Target, a C-type lysozyme inhibitor domain-containing protein from Nitrobacteraceae (possibly one domain of it): MAASLAVMASLMPFGAYANPATVDYTCTPALPGGSKISVDYNSGGKSITLFYPNGETLRMPIQRSGSGFRYGEGNVEIAGKGQTTITLQIAGQPARQCVTPR

Starting design, an 84-residue minibinder: MSEEEREMDRILRRLERELRRLLRRLERSGDPEARRIAEEVRNYIRGIEDIMEMPDIDLEEVEGVEDMVRSNAIEKIEEFLASQ

Structure prediction before any mutation:
Amino acid sequence: MAASLAVMASLMPFGAYANPATVDYTCTPALPGGSKISVDYNSGGKSITLFYPNGETLRMPIQRSGSGFRYGEGNVEIAGKGQTTITLQIAGQPARQCVTPR
Amino acid sequence: MSEEEREMDRILRRLERELRRLLRRLERSGDPEARRIAEEVRNYIRGIEDIMEMPDIDLEEVEGVEDMVRSNAIEKIEEFLASQ
């Protein structure tokens, strides 16, 4: 059983300053699997990882933006000016406003 | 309860009531497109109800949600129903 190895790795600091930034959001409208997503904001700002309600993930590289930040991969885009409220756009679906608990 | 918390609650409850009235109108329509839109409205309601349960959300976030729901859903659904 290799499950213990993943737990050990998660105890170590990551990046330059050991400040992992995973933020939980509630989105309106809800996604098919539920209203809740998580976003892991990696150190350095080059990409994020989106966690869908069903547990699937998507790594999203940073994109150029005139204001705030924008990350995108395929048909999915996340944008915001800060991390407390973001927009999640999935092609063919209504744009979603996602807010974080404090 | 603070003044901000009361205002946020009023906004979210009003949004939910408006969406539920639109949902009933969509459910009474015989148009297949109205059934699809009704499913979208249910997703909006679920999101709002989950936001109501969030601790420590602030008024600016709730106002942003209200603006988006009104412009992206309520106005468009009212146009659809008026065009029926």
């Amino acid at each position: 059983m290799a499950a213990s190895l993943a737990v050990m790795a998660s105890l170590m600091p990551f990046g330059a300053y050991a400040n992992p930034a995973t933020v939980d959001y509630t989105c309106t409208p809800a996604l098919p699997g539920g209203s809740k997503i998580s976003v892991d904001y990696n150190s350095g700002g080059k990409s994020i990882t989106l966690f869908y309600p069903n547990g699937e993930t998507l790594r999203m590289p940073i994109q150029r933006s005139g204001s705030g930040f924008r990350y995108g991969e395929g048909n999915v885009e996340i944008a915001g000016k800060g991390q407390t409220t973001i927009t999640l756009q999935i092609a063919g679906q209504p744009a979603r406003q996602c807010v974080t608990p404090r | 309860m603070s003044e901000e918390e009361r205002e946020m609650d009023r906004i979210l409850r009003r949004l939910e009531r408006e969406l539920r009235r639109l949902l009933r109108r969509l459910e009474r329509s015989g148009d297949p497109e109205a059934r699809r839109i009704a499913e979208e409205v249910r997703n909006y309601i679920r999101g709002i109800e989950d936001i109501m349960e969030m601790p420590d959300i602030d008024l600016e976030e709730v106002e942003g949600v209200e603006d988006m729901v009104r412009s992206n859903a309520i106005e468009k659904i009212e146009e659809f129903l008026a065009s029926q």

The binder initially lays helix 2, the following loop and helix 3 against the target's strand residues Thr26, Thr28, Lys36 and Val99, reaching loops at Pro29, Ala30, Ser35, Thr100 and Pro101. All structures and binding effects here come from computation, not measurement. Each mutant is a copy of the best design so far with substitutions in the binder.

The p.Asn43Tyr and p.Met68Phe mutant will presumably show much stronger binding than the starting design. In helix 2, Tyr43 keeps asparagine's backbone hydrogen bond and packing with the target's Ala30, and adds Leu31 and Pro32. In helix 3, Phe68 trades methionine's contact with target Thr28 for Ala95, Arg96 and Gln97. Elsewhere, binder Tyr44 swaps packing on Thr28 for a backbone hydrogen bond, Ile51 gains that threonine, Val65 leaves it, and Asp50 loses its salt bridge to target Lys36. The rings plausibly bury more surface, though neither can be credited alone. Both are carried forward.

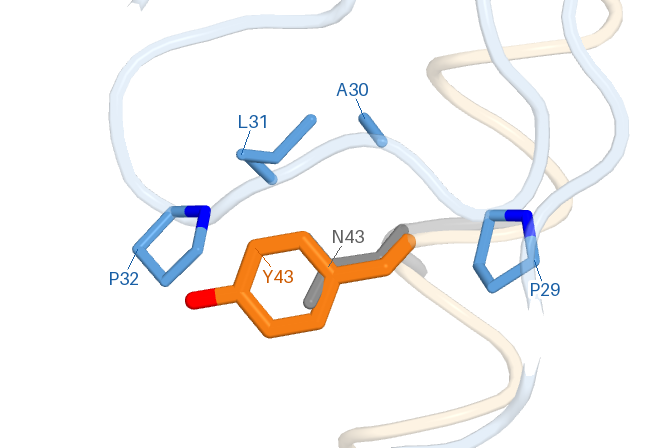
Here p.Asn43Tyr appears beside Pro29, Ala30, Leu31 and Pro32, with the old side chain gray, the new one orange and target residues blue. Dashes in these pictures mark polar contacts in a single prediction; the text goes by what most predictions agree on, which may be fewer bonds.

The p.Met54Asp mutant probably binds far less strongly. From the loop, Met54 packs against the target's Thr26, Val99, Thr100 and Pro101, whereas aspartate yields no reliable model of the complex. A short, charged side chain seems ill suited to this largely nonpolar patch, and methionine stays.

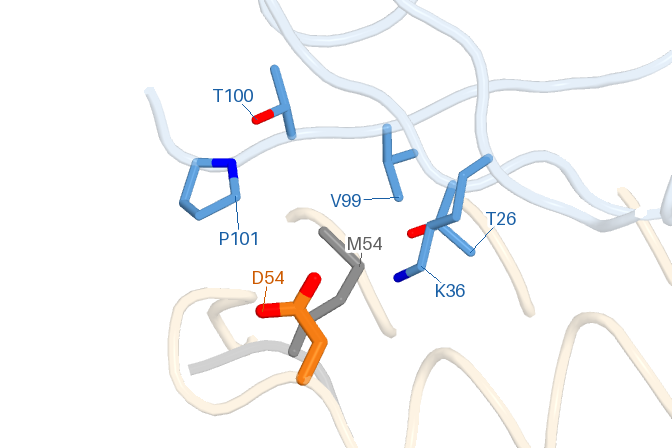
Position 54 is shown for p.Met54Asp, with target Thr26, Val99, Thr100 and Pro101.

The binder with p.Ile57Leu is predicted to outbind the best design so far. Both isomers rest on the target's Val99 from the loop, so the contacts do not explain the gain; leucine's branching may simply fit better. Leu57 is adopted.

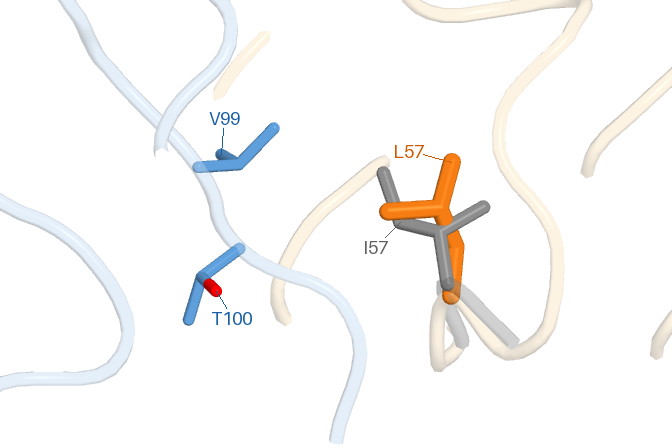
The p.Ile57Leu site is drawn with target Val99 and Thr100.

Following p.Phe68Leu, computed affinity falls sharply relative to the best design so far. Leucine still meets the target's Arg96 and Gln97 but loses Ala95, while binder Val65 returns to target Thr28. A broad ring apparently covers this surface better, so Phe68 remains.

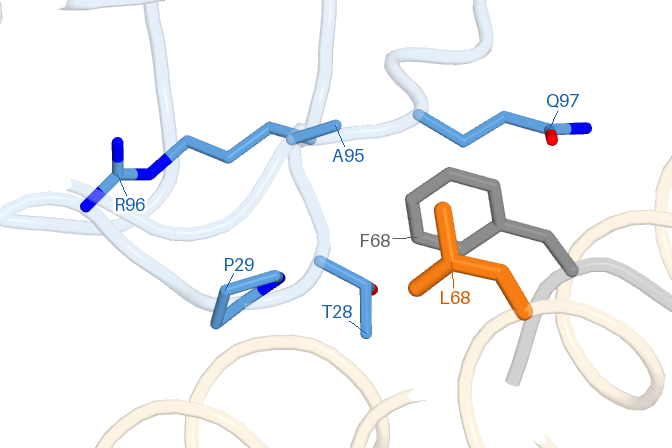
Target Ala95, Arg96 and Gln97 accompany p.Phe68Leu.

The p.Asp56Leu mutant will presumably bind much more weakly than the best design so far. Either loop residue only grazes the target's Pro101 and Arg102, but binder Tyr44 loses its hydrogen bond to target Thr28. Local contacts explain little; aspartate, which is kept, may support the loop's shape or complement the nearby arginine's charge.

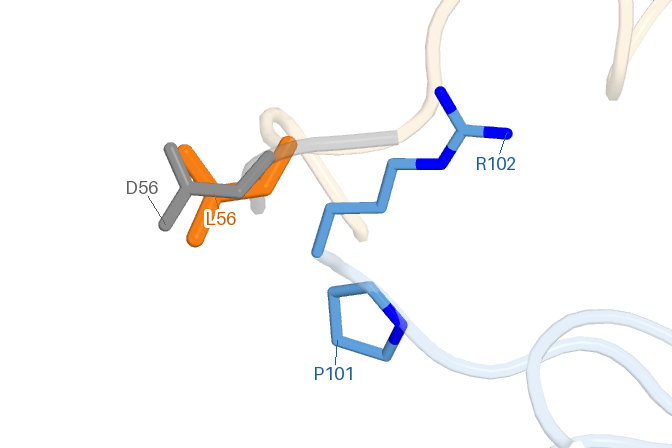
This view shows p.Asp56Leu near target Pro101 and Arg102.

The p.Asp50Glu mutant probably binds far less tightly. In helix 2, glutamate still packs on the target's Ser35 and forms a salt bridge with Lys36, but gives up aspartate's hydrogen bond to the serine. The shorter reach seems to matter more than the charge pair, and Asp50 stays.

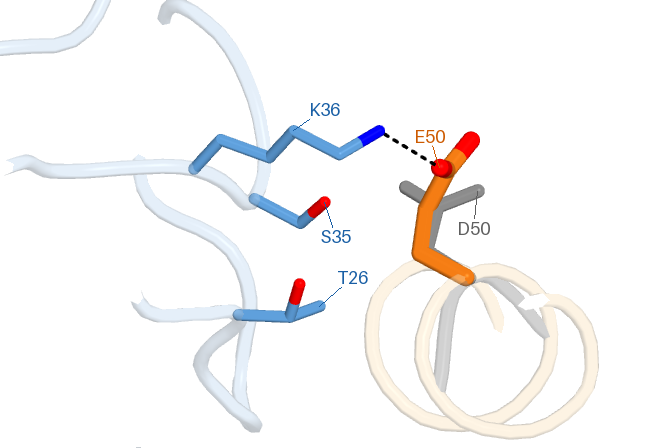
The p.Asp50Glu substitution is shown with target Ser35 and Lys36.

The binder with p.Arg6Glu and p.Tyr43Gly is expected to underperform the best design so far. Position 6, in helix 1, has no lasting target contact either way. Gly43 preserves the backbone hydrogen bond to the target's Ala30 but sheds the packing on Ala30, Leu31 and Pro32. Losing the ring is the likelier cause, although the pair prevents a firm assignment. Neither is kept.

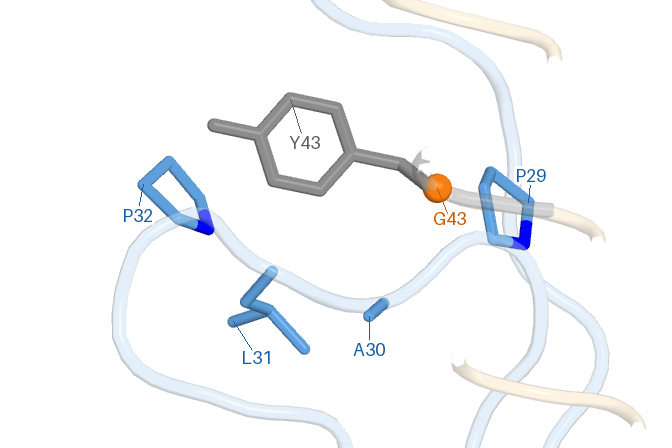
Target Ala30, Leu31 and Pro32 are drawn around p.Tyr43Gly.

Predicted affinity decreases with p.Leu57His, taking the best design so far as reference. The more polar histidine loses leucine's hold on the target's Val99, and a new contact between binder Pro55 and target Pro101 apparently cannot compensate. Leucine is retained.

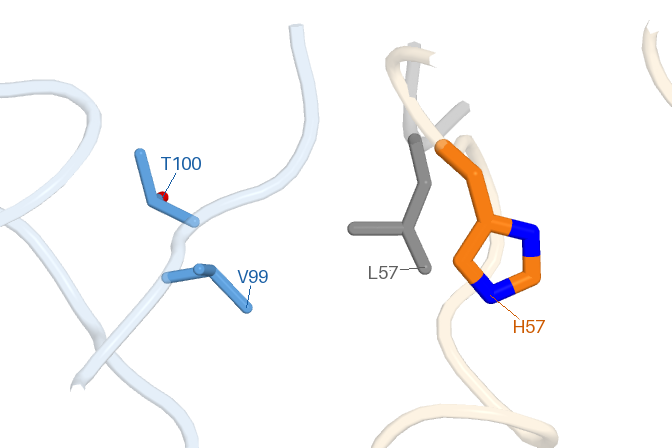
The close-up shows p.Leu57His beside target Val99 and Thr100.

The p.Ile48Thr mutant will presumably bind about as well as the best design so far. Isoleucine in helix 2 only brushes the target's Thr28, while threonine hydrogen-bonds to it. That bond may merely repay the cost of taking water away from a hydroxyl. Ile48 stays.

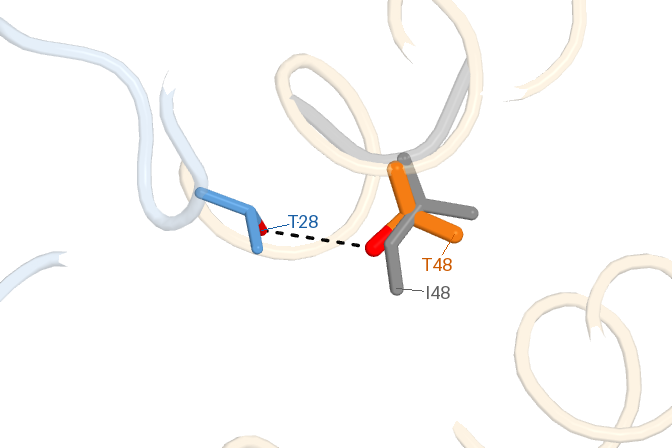
Target Thr28 is pictured with p.Ile48Thr.

The p.Met54Gln mutant probably binds much less strongly. Glutamine is neutral and close to methionine in length, yet no dependable pose emerges to replace the packing on the target's Thr26, Val99, Thr100 and Pro101. Together with aspartate, this suggests a need for nonpolar character as well as reach. Met54 is kept.

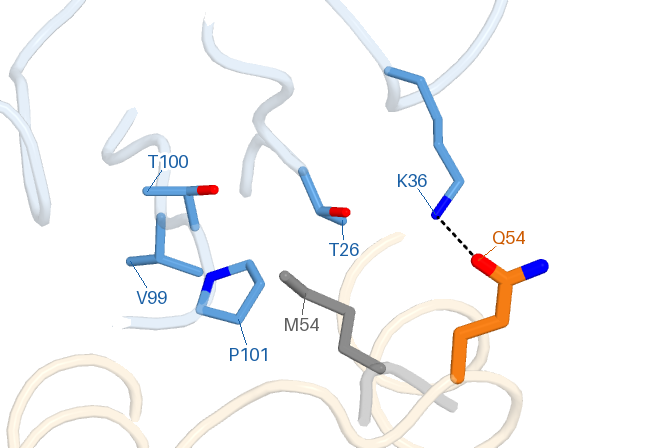
Here p.Met54Gln is drawn with target Thr26, Val99, Thr100 and Pro101.

The binder with p.Glu61Phe is predicted to fall far short of the best design so far. From helix 3, glutamate lies against the target's Thr84 and Val99, while phenylalanine retains only Thr84. A rigid ring may be unable to follow the flexible chain's path, so glutamate remains.

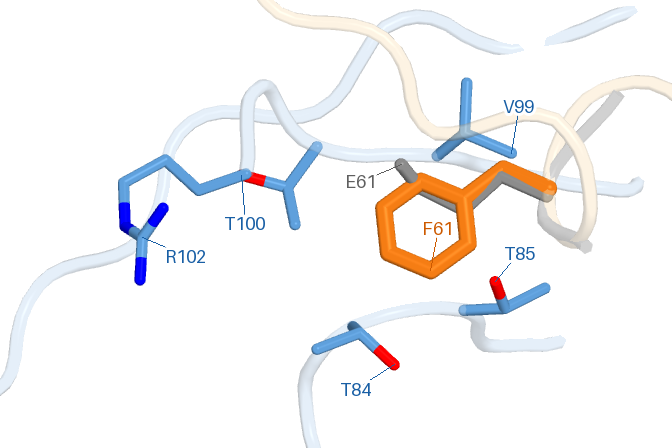
The p.Glu61Phe site appears with target Thr84, Val99 and Arg102.

With p.Ile51Leu, modelled affinity drops steeply from that of the best design so far. Isoleucine in helix 2 spans the target's Thr26, Thr28 and Val99; leucine reaches only Thr26. Binder Tyr44 also loses its hydrogen bond to Thr28, as Val65 gains contact there. Branching close to the backbone seems to fit these strands, and Ile51 stays. Compare position 57, where the same exchange is predicted to help.

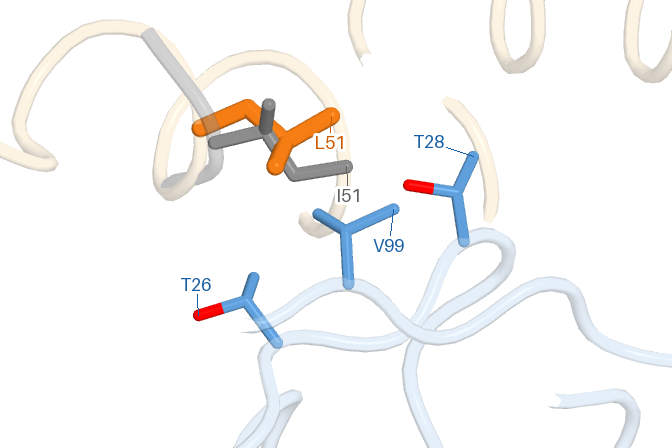
Target Thr26, Thr28 and Val99 frame p.Ile51Leu.

The p.Asp50Ile mutant will presumably show far weaker binding than the best design so far. It cannot be placed on the target with confidence. Isoleucine has no way to reproduce aspartate's hydrogen bond to the target's Ser35, and glutamate also lacks it, which points to that bond's importance. Aspartate is retained.

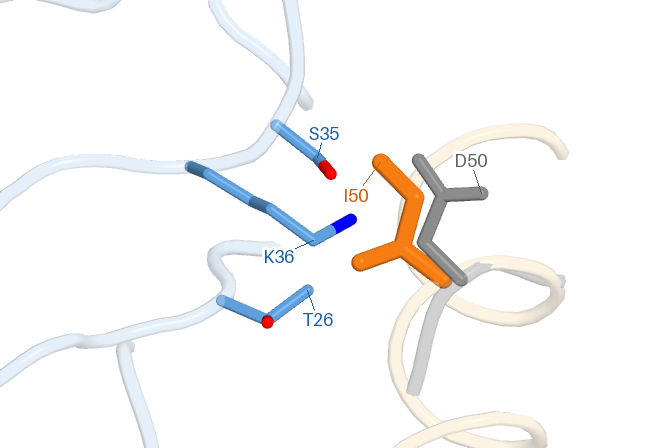
The p.Asp50Ile mutant is laid onto the earlier design's pose, beside target Ser35 and Lys36.

The p.Tyr44Thr mutant probably binds much less tightly. Tyr44, in helix 2, packs on the target's Pro29 and makes the backbone hydrogen bond to Thr28, whereas threonine leaves the pose uncertain. Aromatic rings stack well on proline, and threonine is likely too short for either role. Tyr44 remains.

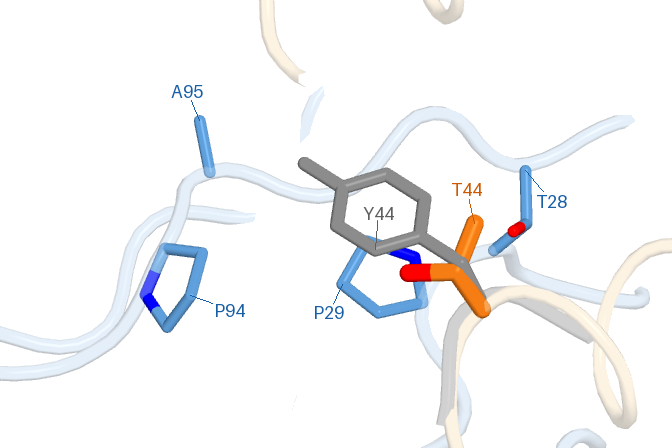
Overlaid on the earlier design's pose, p.Tyr44Thr is shown with target Thr28 and Pro29.

The binder with p.Gly47Met and p.Phe68Tyr is expected to underperform the best design so far by a wide margin. No trustworthy pose is found. Gly47, in helix 2, skims the target's Thr26, Cys27, Thr28, Ala30 and Ser35, so methionine may lack room. Tyr68 adds a hydroxyl to the ring that meets target Ala95, Arg96 and Gln97. Either could be responsible, and both are dropped.

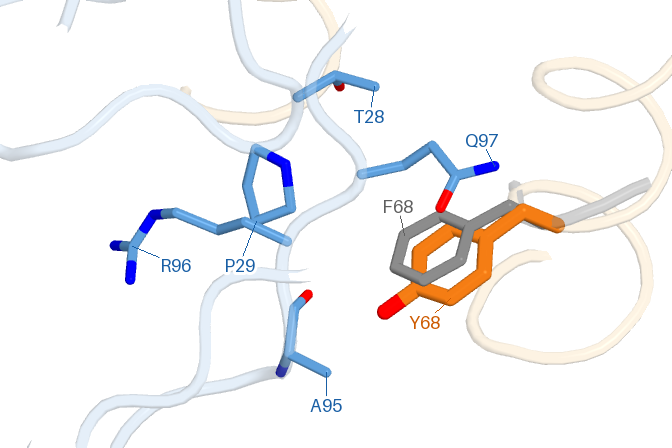
The p.Phe68Tyr substitution appears with target Ala95, Arg96 and Gln97, the mutant superposed on the earlier design's pose.

Computed affinity declines after p.Tyr43Phe, compared with the best design so far. Phenylalanine keeps the backbone hydrogen bond to the target's Ala30 and the packing on Ala30, Leu31 and Pro32. These contacts leave the hydroxyl's apparent benefit unexplained. Tyrosine stays.

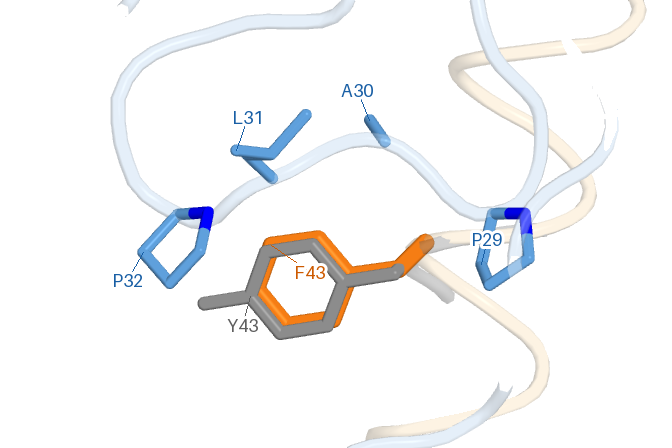
This view places p.Tyr43Phe beside target Ala30, Leu31 and Pro32.

The p.Met54His and p.Leu57Tyr mutant will presumably bind far more weakly than the best design so far. His54 abandons methionine's patch and merely grazes the target's Lys36. Tyr57 takes over much of it, hydrogen-bonding to target Thr26 and packing on Thr100 and Pro101 as well as Val99. Binder Val65 gains Val99, but Tyr44 and Ile51 lose their contacts with target Thr28. The rearranged loop may unseat helix 2, though the two effects cannot be separated. Neither substitution is kept.

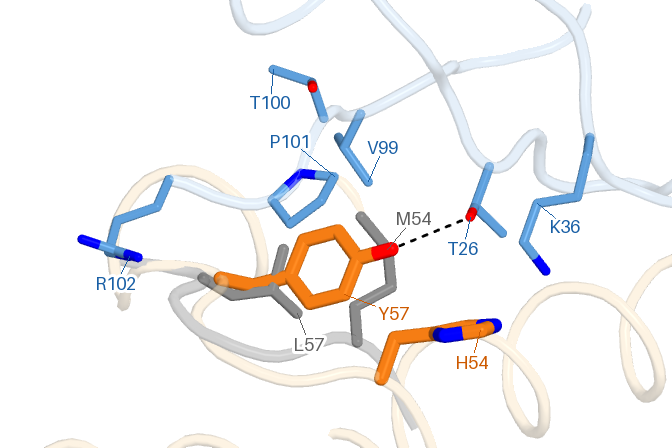
Both p.Met54His and p.Leu57Tyr are drawn with target Thr26, Lys36, Val99, Thr100 and Pro101.

The best design overall carries p.Asn43Tyr, p.Ile57Leu and p.Met68Phe, and is predicted to bind far more strongly than the starting design, through a confidently modelled interface: MSEEEREMDRILRRLERELRRLLRRLERSGDPEARRIAEEVRYYIRGIEDIMEMPDLDLEEVEGVEDFVRSNAIEKIEEFLASQ

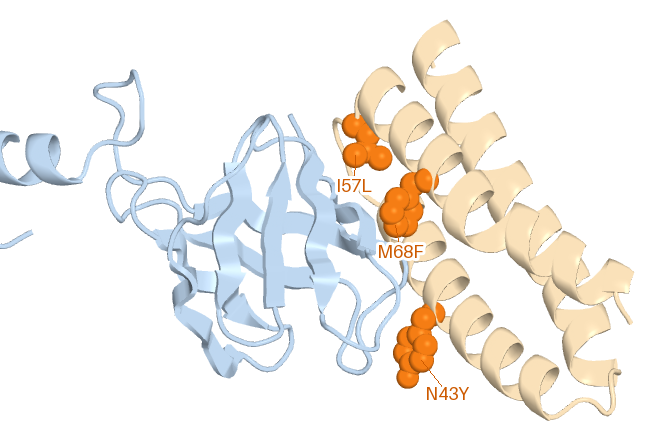
The whole final complex shows the target in pale blue, the binder in pale orange and side chains that differ from the start as orange spheres.

For this target, the predictions favor a closely fitted nonpolar core, with binder Ile51, Met54 and Leu57 converging on the target's Val99 and Glu61 alongside. Around it they favor aromatic rings: Tyr43 on the target's Ala30 to Pro32 loop, Tyr44 at Thr28 and Pro29, and Phe68 across Ala95 to Gln97. The binder's short Asp50 supplies the preferred hydrogen bond to target Ser35, and Asp56 is worth keeping despite its scant contact. Position 48 tolerates isoleucine or threonine, while glycine is the cautious choice at 47.

The predictions argue against polar residues at binder position 54, histidine at 57, leucine at 51 or 56, phenylalanine at 61, a longer or nonpolar residue at 50, and smaller side chains at 43, 44 or 68. A new salt bridge or hydrogen bond does not by itself raise predicted affinity here, so check what it displaces.